# Single swaps in an antibody Fv modelled against a DUF6894 protein

Target, a DUF6894 domain-containing protein from Bradyrhizobium: MQTFYFDRKDGVPIRDRIGKQFSSDAEAIEYSKTLAAHFRKEAPAEPDLAIVVVSESGREIHREPVHPAAIS

Starting Fv: VH: QVQLVQSGAEVKKPGSSVKVSCKASGGTLNGYAVNWVRQAPGQGLEWMGGIVPNYGKTNYAQKFQGRVTITADKSTSTAYMELSSLRSEDTAVYYCARVDVETRDYDKGEYVWGQGTTVTVSS VL: QSVLTQPPSASGTPGQRVTISCSGSSSDIIQGEYNWYQQLPGTAPKLLIYDFNKRPSGVPDRFSGSKSGTSASLAISGLQSEDEADYYCAALDYLRLKTVFGGGIKLTVL

Modelled complex:
């Protein structure tokens, strides 16, 4: 089990200080998609908002956009 | 040692506005969120809204949406809360508090409240 | 809207261990921190416990926190007369930039 952090980023980061434990990077990345989907419903006016997955060592492993680009 | 120093007590008439200031002394608001919380006499704590000064992002409790405006001046390390269309039930002590949002430090000794500002709304 | 429920009052005698609770809905809090604040009469609130069970510097170890799901508990061991205060739980949702307070609990030391 390793702790991962889920920062909110829209230009300036807001750091997750709590974190959540997962056994793999893939599980943490999947959780970031769940967070993004939930936040998408509740924060529609923030087009550049992303959830940044950060490992326990401080390394960014994934960036999940809350509002993916529109499909034309 | 950081202190949040708030502006002095105010007596207001119904229908007017009040603007309370909150200055970080011995520290900064950069890297923090500032929350505004009020407490009516004999009542509990009630969150009004907050701001992240570096971000300019605000969020307001639904109860106060349309009447509250929260701003910050990073250059003076001061946050402001303005409440309009005052009513007698807005009589309360108004607190500011800051919370670190840019680090992952679990020791929250820097979780700081202002001293409170009493606002009395009476005719 | 998230709601944190606390009993309105509790009491204990000096030396006793008292546990007070705070419960909320797990569906309303996605990524947040549960804190406890102590408010002595006539003063601003003071952070007592953060992130369910962590103590800031200067808070005595007779104050402890715990969690179960979205519920939190504050325990005060070796109860002292100066512990008579109001105690608030709060949930801080950093992703929504939102804070929810419980209704508060008045602790009386008999």
């Amino acid at each position: 089990m390793q702790t991962f952090y889920f920062d909110r980023k829209d230009g300036v980061p807001i750091r997750d200080r709590i974190g959540k434990q997962f056994s793999s990077d893939a599980e943490a990345i999947e959780y970031s998609k769940t967070l993004a989907a939930h936040f998408r419903k509740e924060a529609p006016a923030e087009p550049d908002l992303a959830i940044v997955v950060v490992s326990e060592s401080g390394r960014e492993i994934h960036r999940e956009p809350v509002h993916p680009a529109a499909i034309s | 040692q950081v202190q949040l120093v708030q502006s002095g007590a105010e007596v207001k008439k119904p229908g007017s506005s009040v603007k309370v200031s909150c200055k970080a002394s011995g520290g900064t608001l950069n890297g923090y969120a500032v929350n505004w919380v009020r407490q009516a006499p004999g009542q509990g704590l009630e969150w009004m809204g907050g701001i992240v000064p570096n971000y300019g992002k605000t969020n307001y409790a639904q109860k106060f949406q349309g009447r509250v405006t929260i701003t910050a001046d990073k250059s003076t390390s001061t946050a402001y809360m303005e409440l309009s269309s005052l009513r007698s039930e807005d009589t309360a002590v108004y607190y500011c508090a800051r919370v670190d949002v840019e680090t992952r430090d679990y020791d929250k000794g820097e979780y700081v409240w202002g001293q409170g500002t009493t606002v009395t709304v009476s005719s | 809207q998230s709601v944190l429920t606390q009993p309105p009052s509790a009491s204990g005698t000096p030396g006793q261990r008292v546990t007070i609770s705070c419960s909320g809905s797990s569906s309303d809090i996605i990524q947040g921190e549960y804190n406890w604040y102590q408010q002595l009469p006539g003063t601003a609130p003071k952070l007592l416990i953060y992130d369910f069970n962590k103590r800031p510097s200067g808070v005595p170890d007779r104050f402890s926190g715990s969690k179960s799901g979205t519920s939190a508990s504050l325990a005060i061991s070796g109860l002292q007369s100066e512990d008579e205060a109001d105690y608030y739980c709060a949930a801080l949702d950093y992703l929504r930039l939102k804070t929810v307070f419980g209704g508060g609990i008045k602790l009386t030391v008999l």

The site combined a strand bearing target Tyr5 to Arg8, a loop running through target Ile14 to Ile18, and a helix face extending from target Tyr31 to Glu42. In the starting model, CDR-H3 met the strand and loop, CDR-H2 lay near target Asp10, Val12 and Glu46, and CDR-L1 and CDR-L3 reached from the loop to the helix.

All structures and binding outcomes here are computed predictions, with no experimental measurements behind them. Each design carried one swap and was compared with the baseline, the best design up to that point. Binder residues are marked VH or VL and numbered sequentially along each chain.

## 1. VH Asp100 to Ser

VH Asp100, in CDR-H3, formed a salt bridge and a backbone hydrogen bond with target Arg17. The predicted verdict on serine was neutral, and the starting Fv remained the baseline.

Serine kept the backbone bond but lost the salt bridge, while VL Tyr94 gained packing against target Arg17. The charge pair therefore seemed dispensable, or was offset by the new packing.

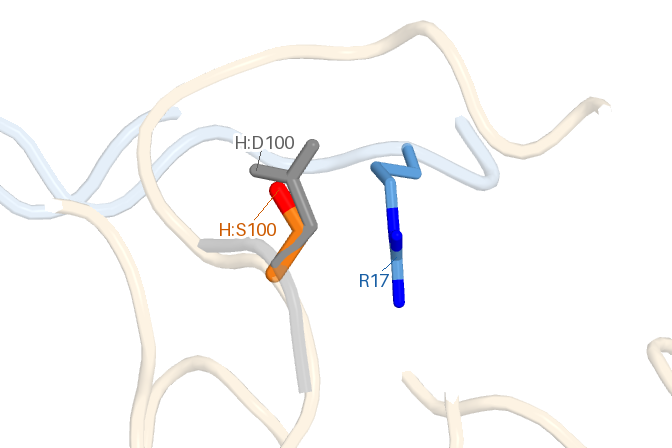
VH Asp100 to Ser beside target Arg17, with the old side chain in gray, the new one in orange and the target in blue. These views use one predicted model apiece and draw its polar contacts as dashes; the discussion ignores those that don't recur across predictions.

## 2. VL Arg96 to Tyr

VL Arg96, in CDR-L3, engaged the target helix by hydrogen-bonding to His38, resting on Phe39 and forming a salt bridge with Glu42. The tyrosine swap left predicted affinity about the same and was not kept.

Tyrosine bonded to the backbone of target His38 and lay against target Phe39 and Glu42, while VL Leu95 lost its packing with target Arg8. Contact from the ring may have compensated for the missing salt bridge.

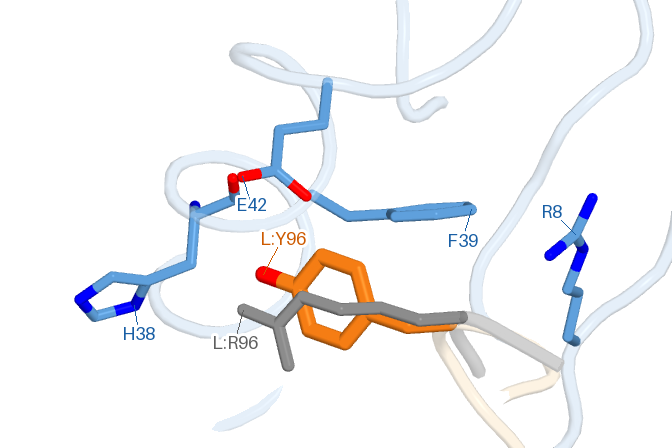
VL Arg96 to Tyr with target Arg8, His38, Phe39 and Glu42.

## 3. VH Val101 to Ile

VH Val101, in CDR-H3, sat against target Ile14 and shared a backbone-to-backbone hydrogen bond with target Arg15. The isoleucine variant was computed to destabilize binding and was dropped.

The complex could not be modelled reliably, so its contacts were unknown. Isoleucine is only one carbon larger, which suggested little spare room where the backbones met.

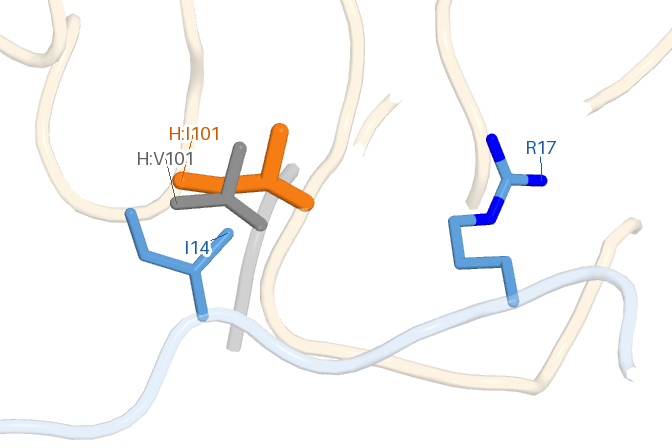
VH Val101 to Ile with target Ile14 and Arg17.

## 4. VL Tyr94 to Glu

VL Tyr94, in CDR-L3, hydrogen-bonded to target Arg17. Once glutamate was in place, the Fv was predicted to bind more loosely, and the baseline stood.

No dependable binding geometry emerged. Although glutamate can pair with arginine, that possibility apparently did not make up for losing the large, neutral ring.

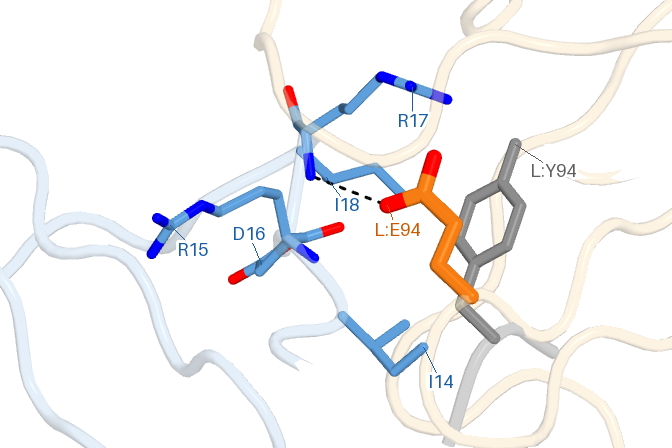
VL Tyr94 to Glu beside the target loop from Ile14 to Ile18.

## 5. VL Tyr94 to Asp

Aspartate replaced the same tyrosine, the hydrogen-bond partner of target Arg17. With this swap introduced, the prediction was impaired binding, so tyrosine stayed.

The placement of the Fv was again uncertain. Acids of both lengths had fared worse, pointing to the lost ring or an unwelcome negative charge, perhaps because target Asp16 lay nearby.

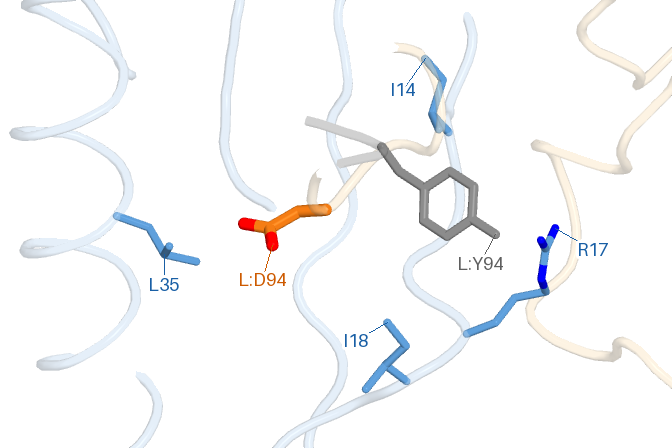
VL Tyr94 to Asp, laid onto the earlier design's pose, with target Ile14, Arg17, Ile18 and Leu35.

## 6. VH Arg104 to Val

VH Arg104, in CDR-H3, formed a salt bridge with target Asp7 and a hydrogen bond to the backbone of target Asp16. It also lay against target Tyr5 and Arg15, despite the latter's like charge. The verdict on valine was a large predicted loss, and it was discarded.

The model did not settle on a bound arrangement. A short, nonpolar side chain presumably could supply neither the reach nor the polar bonds of arginine.

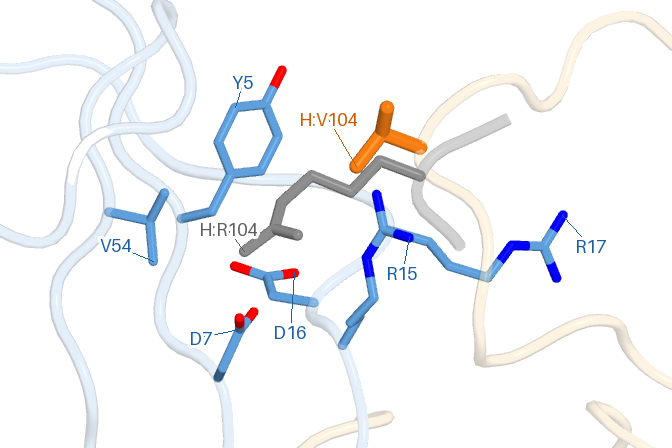
VH Arg104 to Val with target Tyr5, Asp7, Arg15, Asp16 and neighbours.

## 7. VH Arg104 to Trp

Tryptophan replaced the arginine that linked target Asp7 and Asp16. The swap severely compromised predicted affinity and was not carried forward.

No contacts could be assigned with confidence. Tryptophan offers bulk and a hydrogen-bond donor, but these seemed a poor substitute for a positive group on a flexible stem.

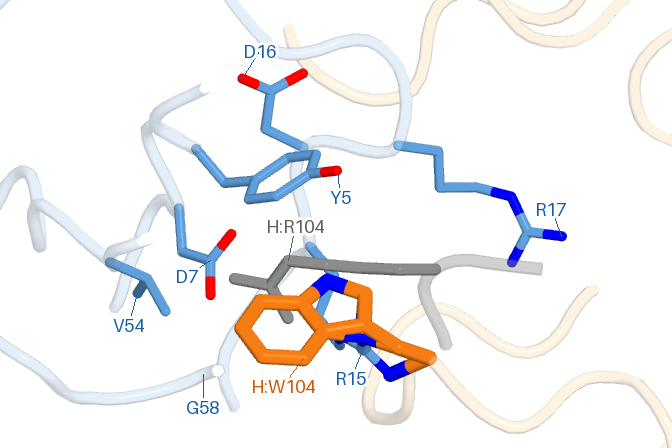
VH Arg104 to Trp with target Tyr5, Asp7, Arg15, Asp16 and neighbours.

## 8. VH Val101 to Asp

The valine resting on target Ile14 was changed to aspartate. This variant was computed to be strongly destabilizing for binding, and valine was retained.

Its docking was unresolved, but burying a charge against target Ile14 would probably be costly. Together with the isoleucine result, this suggested a need for a side chain both compact and nonpolar.

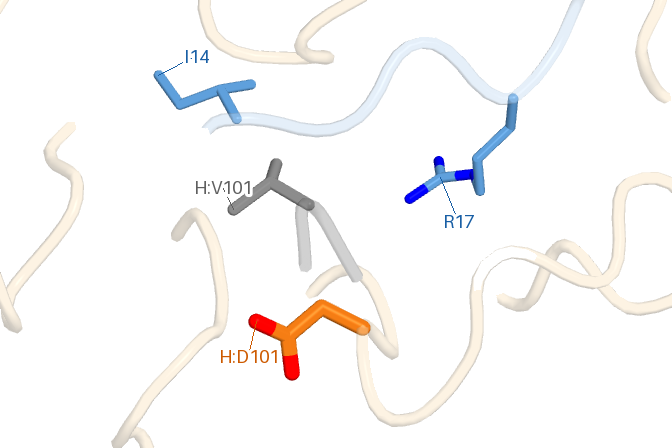
VH Val101 to Asp, superimposed on the earlier design's pose, with target Ile14 and Arg17.

## 9. VL Asp93 to Gln

VL Asp93, in CDR-L3, had no persistent contact with the target. Once it became glutamine, the Fv was predicted to bind more tightly, and this design became the baseline.

Glutamine made no lasting target contact either. Instead, VL Ile29 in CDR-L1 gained a backbone hydrogen bond to target Tyr31 and packing against target Tyr31 and Thr34. VL Gln31 lost its hydrogen bond to target Asp16, and VL Asp51 lost contact with target Ile18. The benefit was probably indirect, perhaps because removing a charge let the VL loops settle toward the helix.

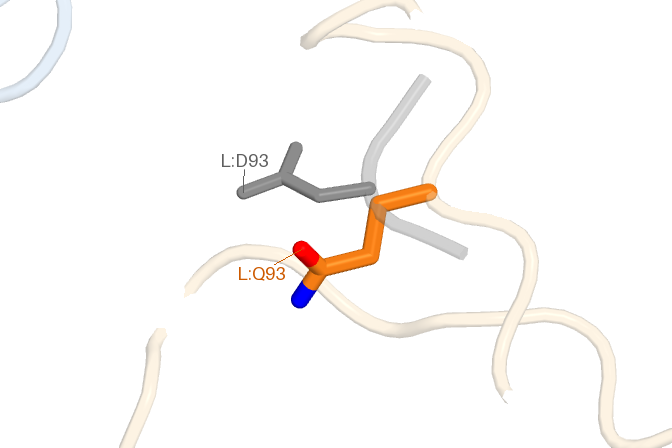
VL Asp93 to Gln, with no target residue close enough to be drawn.

## 10. VH Tyr55 to Trp

In the new baseline, VH Tyr55 of CDR-H2 lay against target Gly11 and Val12. Tryptophan registered a large predicted loss and was set aside.

The modelled complex was too uncertain to interpret. The wider ring may have fitted poorly against this loop, or the tyrosine hydroxyl may have mattered.

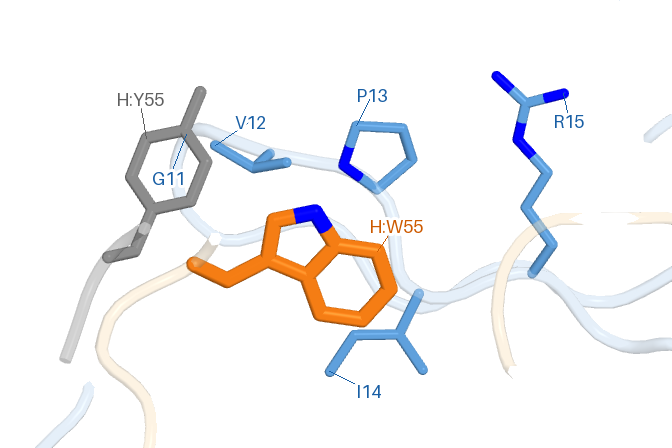
VH Tyr55 to Trp beside the target loop from Gly11 to Arg15.

## 11. VH Lys57 to Asn

VH Lys57, in CDR-H2, formed a salt bridge with target Asp10 in this baseline, having paired with target Glu46 at the start. The asparagine swap sharply reduced predicted affinity and was rejected.

No trustworthy pose was obtained. Shorter and uncharged, asparagine was probably a poor partner for either acid.

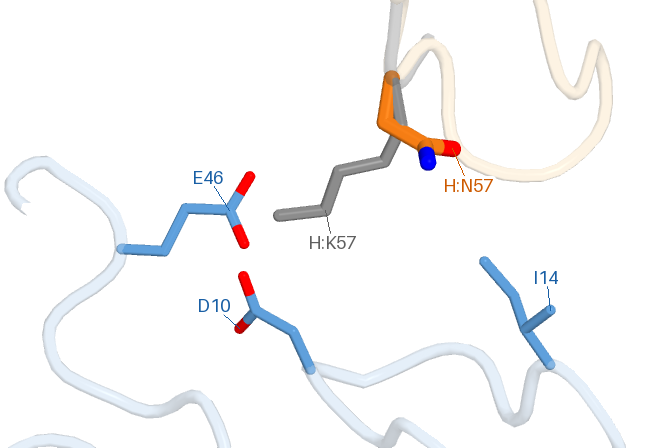
VH Lys57 to Asn, laid onto the earlier design's pose, with target Asp10, Ile14 and Glu46.

## 12. VH Glu102 to Ala

VH Glu102, in CDR-H3, hydrogen-bonded through its backbone to target Arg15. The alanine variant was predicted to destabilize binding greatly, leaving the baseline unchanged.

The Fv could not be placed reliably. Alanine can make the same backbone bond, so that contact did not explain the loss. Glutamate may have supported the loop's shape or offset nearby positive charges.

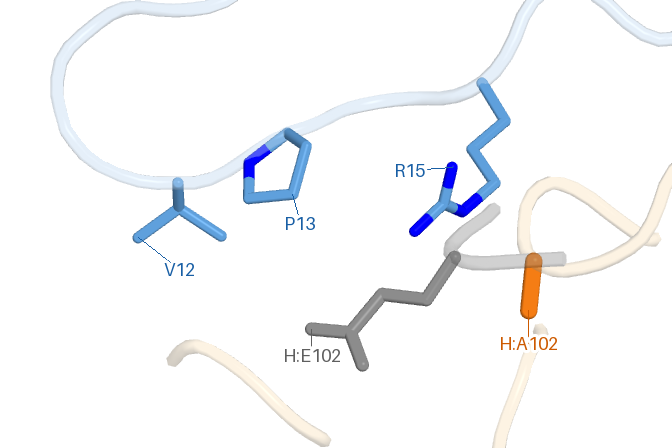
VH Glu102 to Ala with target Val12, Pro13 and Arg15.

## 13. VL Ile29 to Leu

VL Ile29 lay along the target helix, touching Tyr31, Thr34, Leu35 and His38, with a backbone hydrogen bond to target Tyr31. With leucine in its place, the Fv was expected to bind far more loosely, and the swap was dropped.

The bound geometry remained doubtful. Because the two residues are isomers, branching, and its effect on packing or loop shape, was the likely cause.

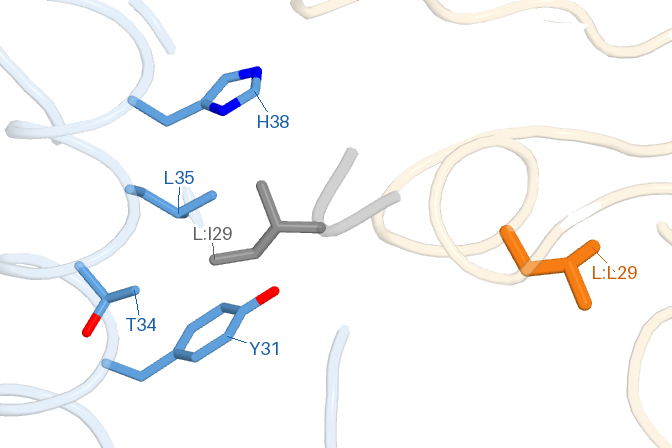
VL Ile29 to Leu, overlaid on the earlier design's pose, with target Tyr31, Thr34, Leu35 and His38.

## 14. VH Arg104 to Asn

VH Arg104 still bonded to target Asp7 and Asp16 and rested on target Tyr5 and Arg15. When asparagine was introduced, the prediction was severe impairment, so arginine stayed.

No credible interface was modelled. Aliphatic, aromatic and polar replacements had all fared far worse, suggesting that this position depended on length and positive charge together.

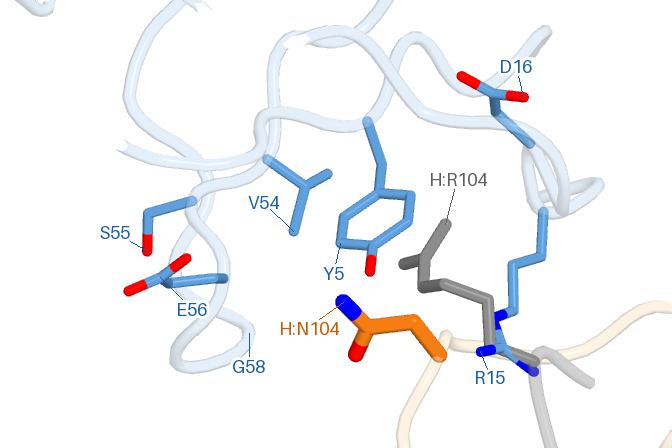
VH Arg104 to Asn with target Tyr5, Arg15, Asp16, Val54 and neighbours.

## 15. VH Gly109 to Asp

VH Gly109, in CDR-H3, made no consistent target contact. The computed verdict on aspartate was a large loss, and glycine was kept.

Aspartate did not engage the target steadily either. VH Glu110 gained a salt bridge with target Arg17, and VH Lys57 met target Val12. However, backbone hydrogen bonds disappeared from VH Asp100 to target Arg17 and from VL Ile29 to target Tyr31. Glycine may have allowed a loop conformation that aspartate disturbed.

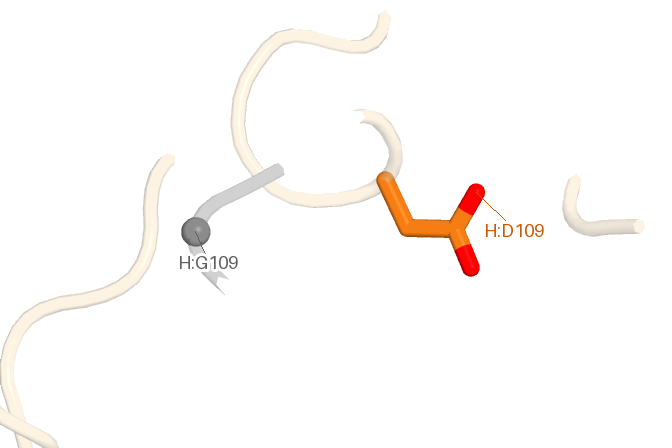
VH Gly109 to Asp, with the old binder laid onto the new pose and no target residue near enough to draw.

## 16. VL Leu92 to Tyr

VL Leu92, in CDR-L3, had no sustained contact with the target. The tyrosine swap greatly boosted predicted affinity and joined VL Gln93 in the baseline.

The new ring only grazed target Ile14. Nearby, VL Tyr94 gave up packing against target Arg17, settled against target Phe6 and Ile14, and hydrogen-bonded to the backbone of target Phe6. VL Ile29 lost its backbone bond to target Tyr31 and its contact with target Thr34. The larger residue probably helped by repositioning VL Tyr94 toward the strand.

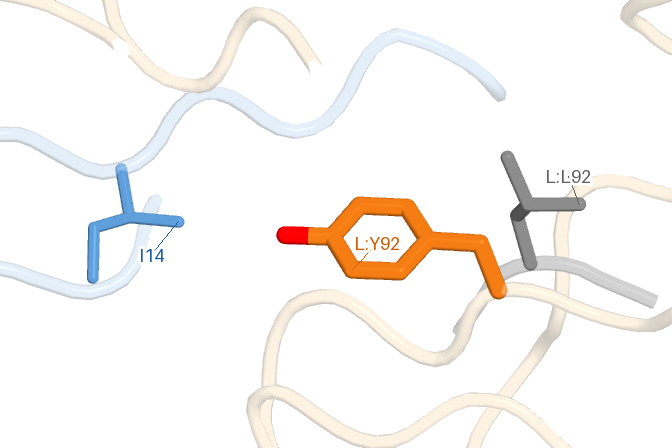
VL Leu92 to Tyr with target Ile14.

## 17. VH Thr103 to Glu

VH Thr103, in CDR-H3, only brushed target Arg15 and Arg17. The glutamate variant was computed to be about neutral for binding and was not adopted.

Glutamate made a backbone hydrogen bond to target Arg17, which also gained a salt bridge with VH Asp100 but lost a hydrogen bond with VH Tyr111. These exchanges plausibly cancelled out.

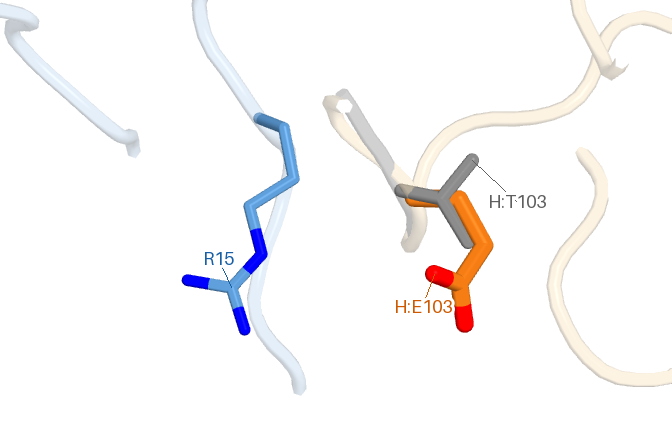
VH Thr103 to Glu with target Arg15.

## The best design

The best design was design 16, which combined VL Asp93 to Gln with VL Leu92 to Tyr. It was predicted to bind far better than the starting Fv, and its interface was modelled with confidence.

Final Fv: VH: QVQLVQSGAEVKKPGSSVKVSCKASGGTLNGYAVNWVRQAPGQGLEWMGGIVPNYGKTNYAQKFQGRVTITADKSTSTAYMELSSLRSEDTAVYYCARVDVETRDYDKGEYVWGQGTTVTVSS VL: QSVLTQPPSASGTPGQRVTISCSGSSSDIIQGEYNWYQQLPGTAPKLLIYDFNKRPSGVPDRFSGSKSGTSASLAISGLQSEDEADYYCAAYQYLRLKTVFGGGIKLTVL

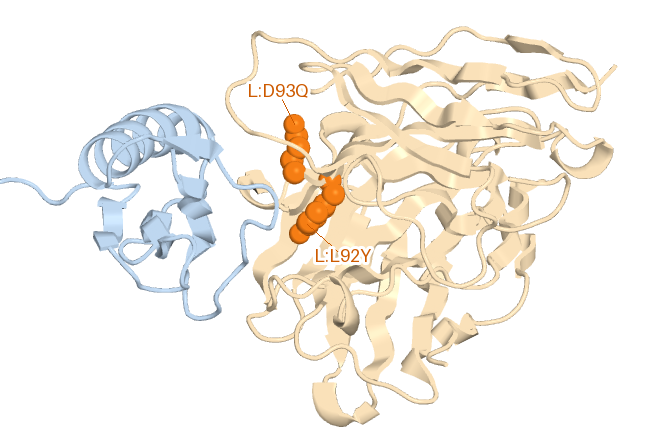
The whole final complex, with the target in pale blue, the binder in pale orange and the side chains that differ from the start as orange spheres.

## What the target wants from a binder

The predictions favored a CDR-H3 closely fitted to the target's strand and loop. It needed long, positive VH Arg104 at target Asp7 and Asp16, and compact, nonpolar VH Val101 on target Ile14. In CDR-H2, they favored VH Tyr55 against target Val12 and positive VH Lys57 near target Asp10 or Glu46.

In VL, they favored aromatic Tyr94 against target Phe6 and Ile14, and beta-branched VL Ile29 on the helix. Both gains came from VL Tyr92 and Gln93, which had little or no target contact and probably positioned other residues. VH Ser100, VH Glu103 and VL Tyr96 were tolerated without benefit, so not every salt bridge appeared essential.

The predictions argued against acids at VH 101, VH 109 and VL 94, against removing the charged side chains at VH 57, 102 and 104, and against extra bulk at VH 55 and 101.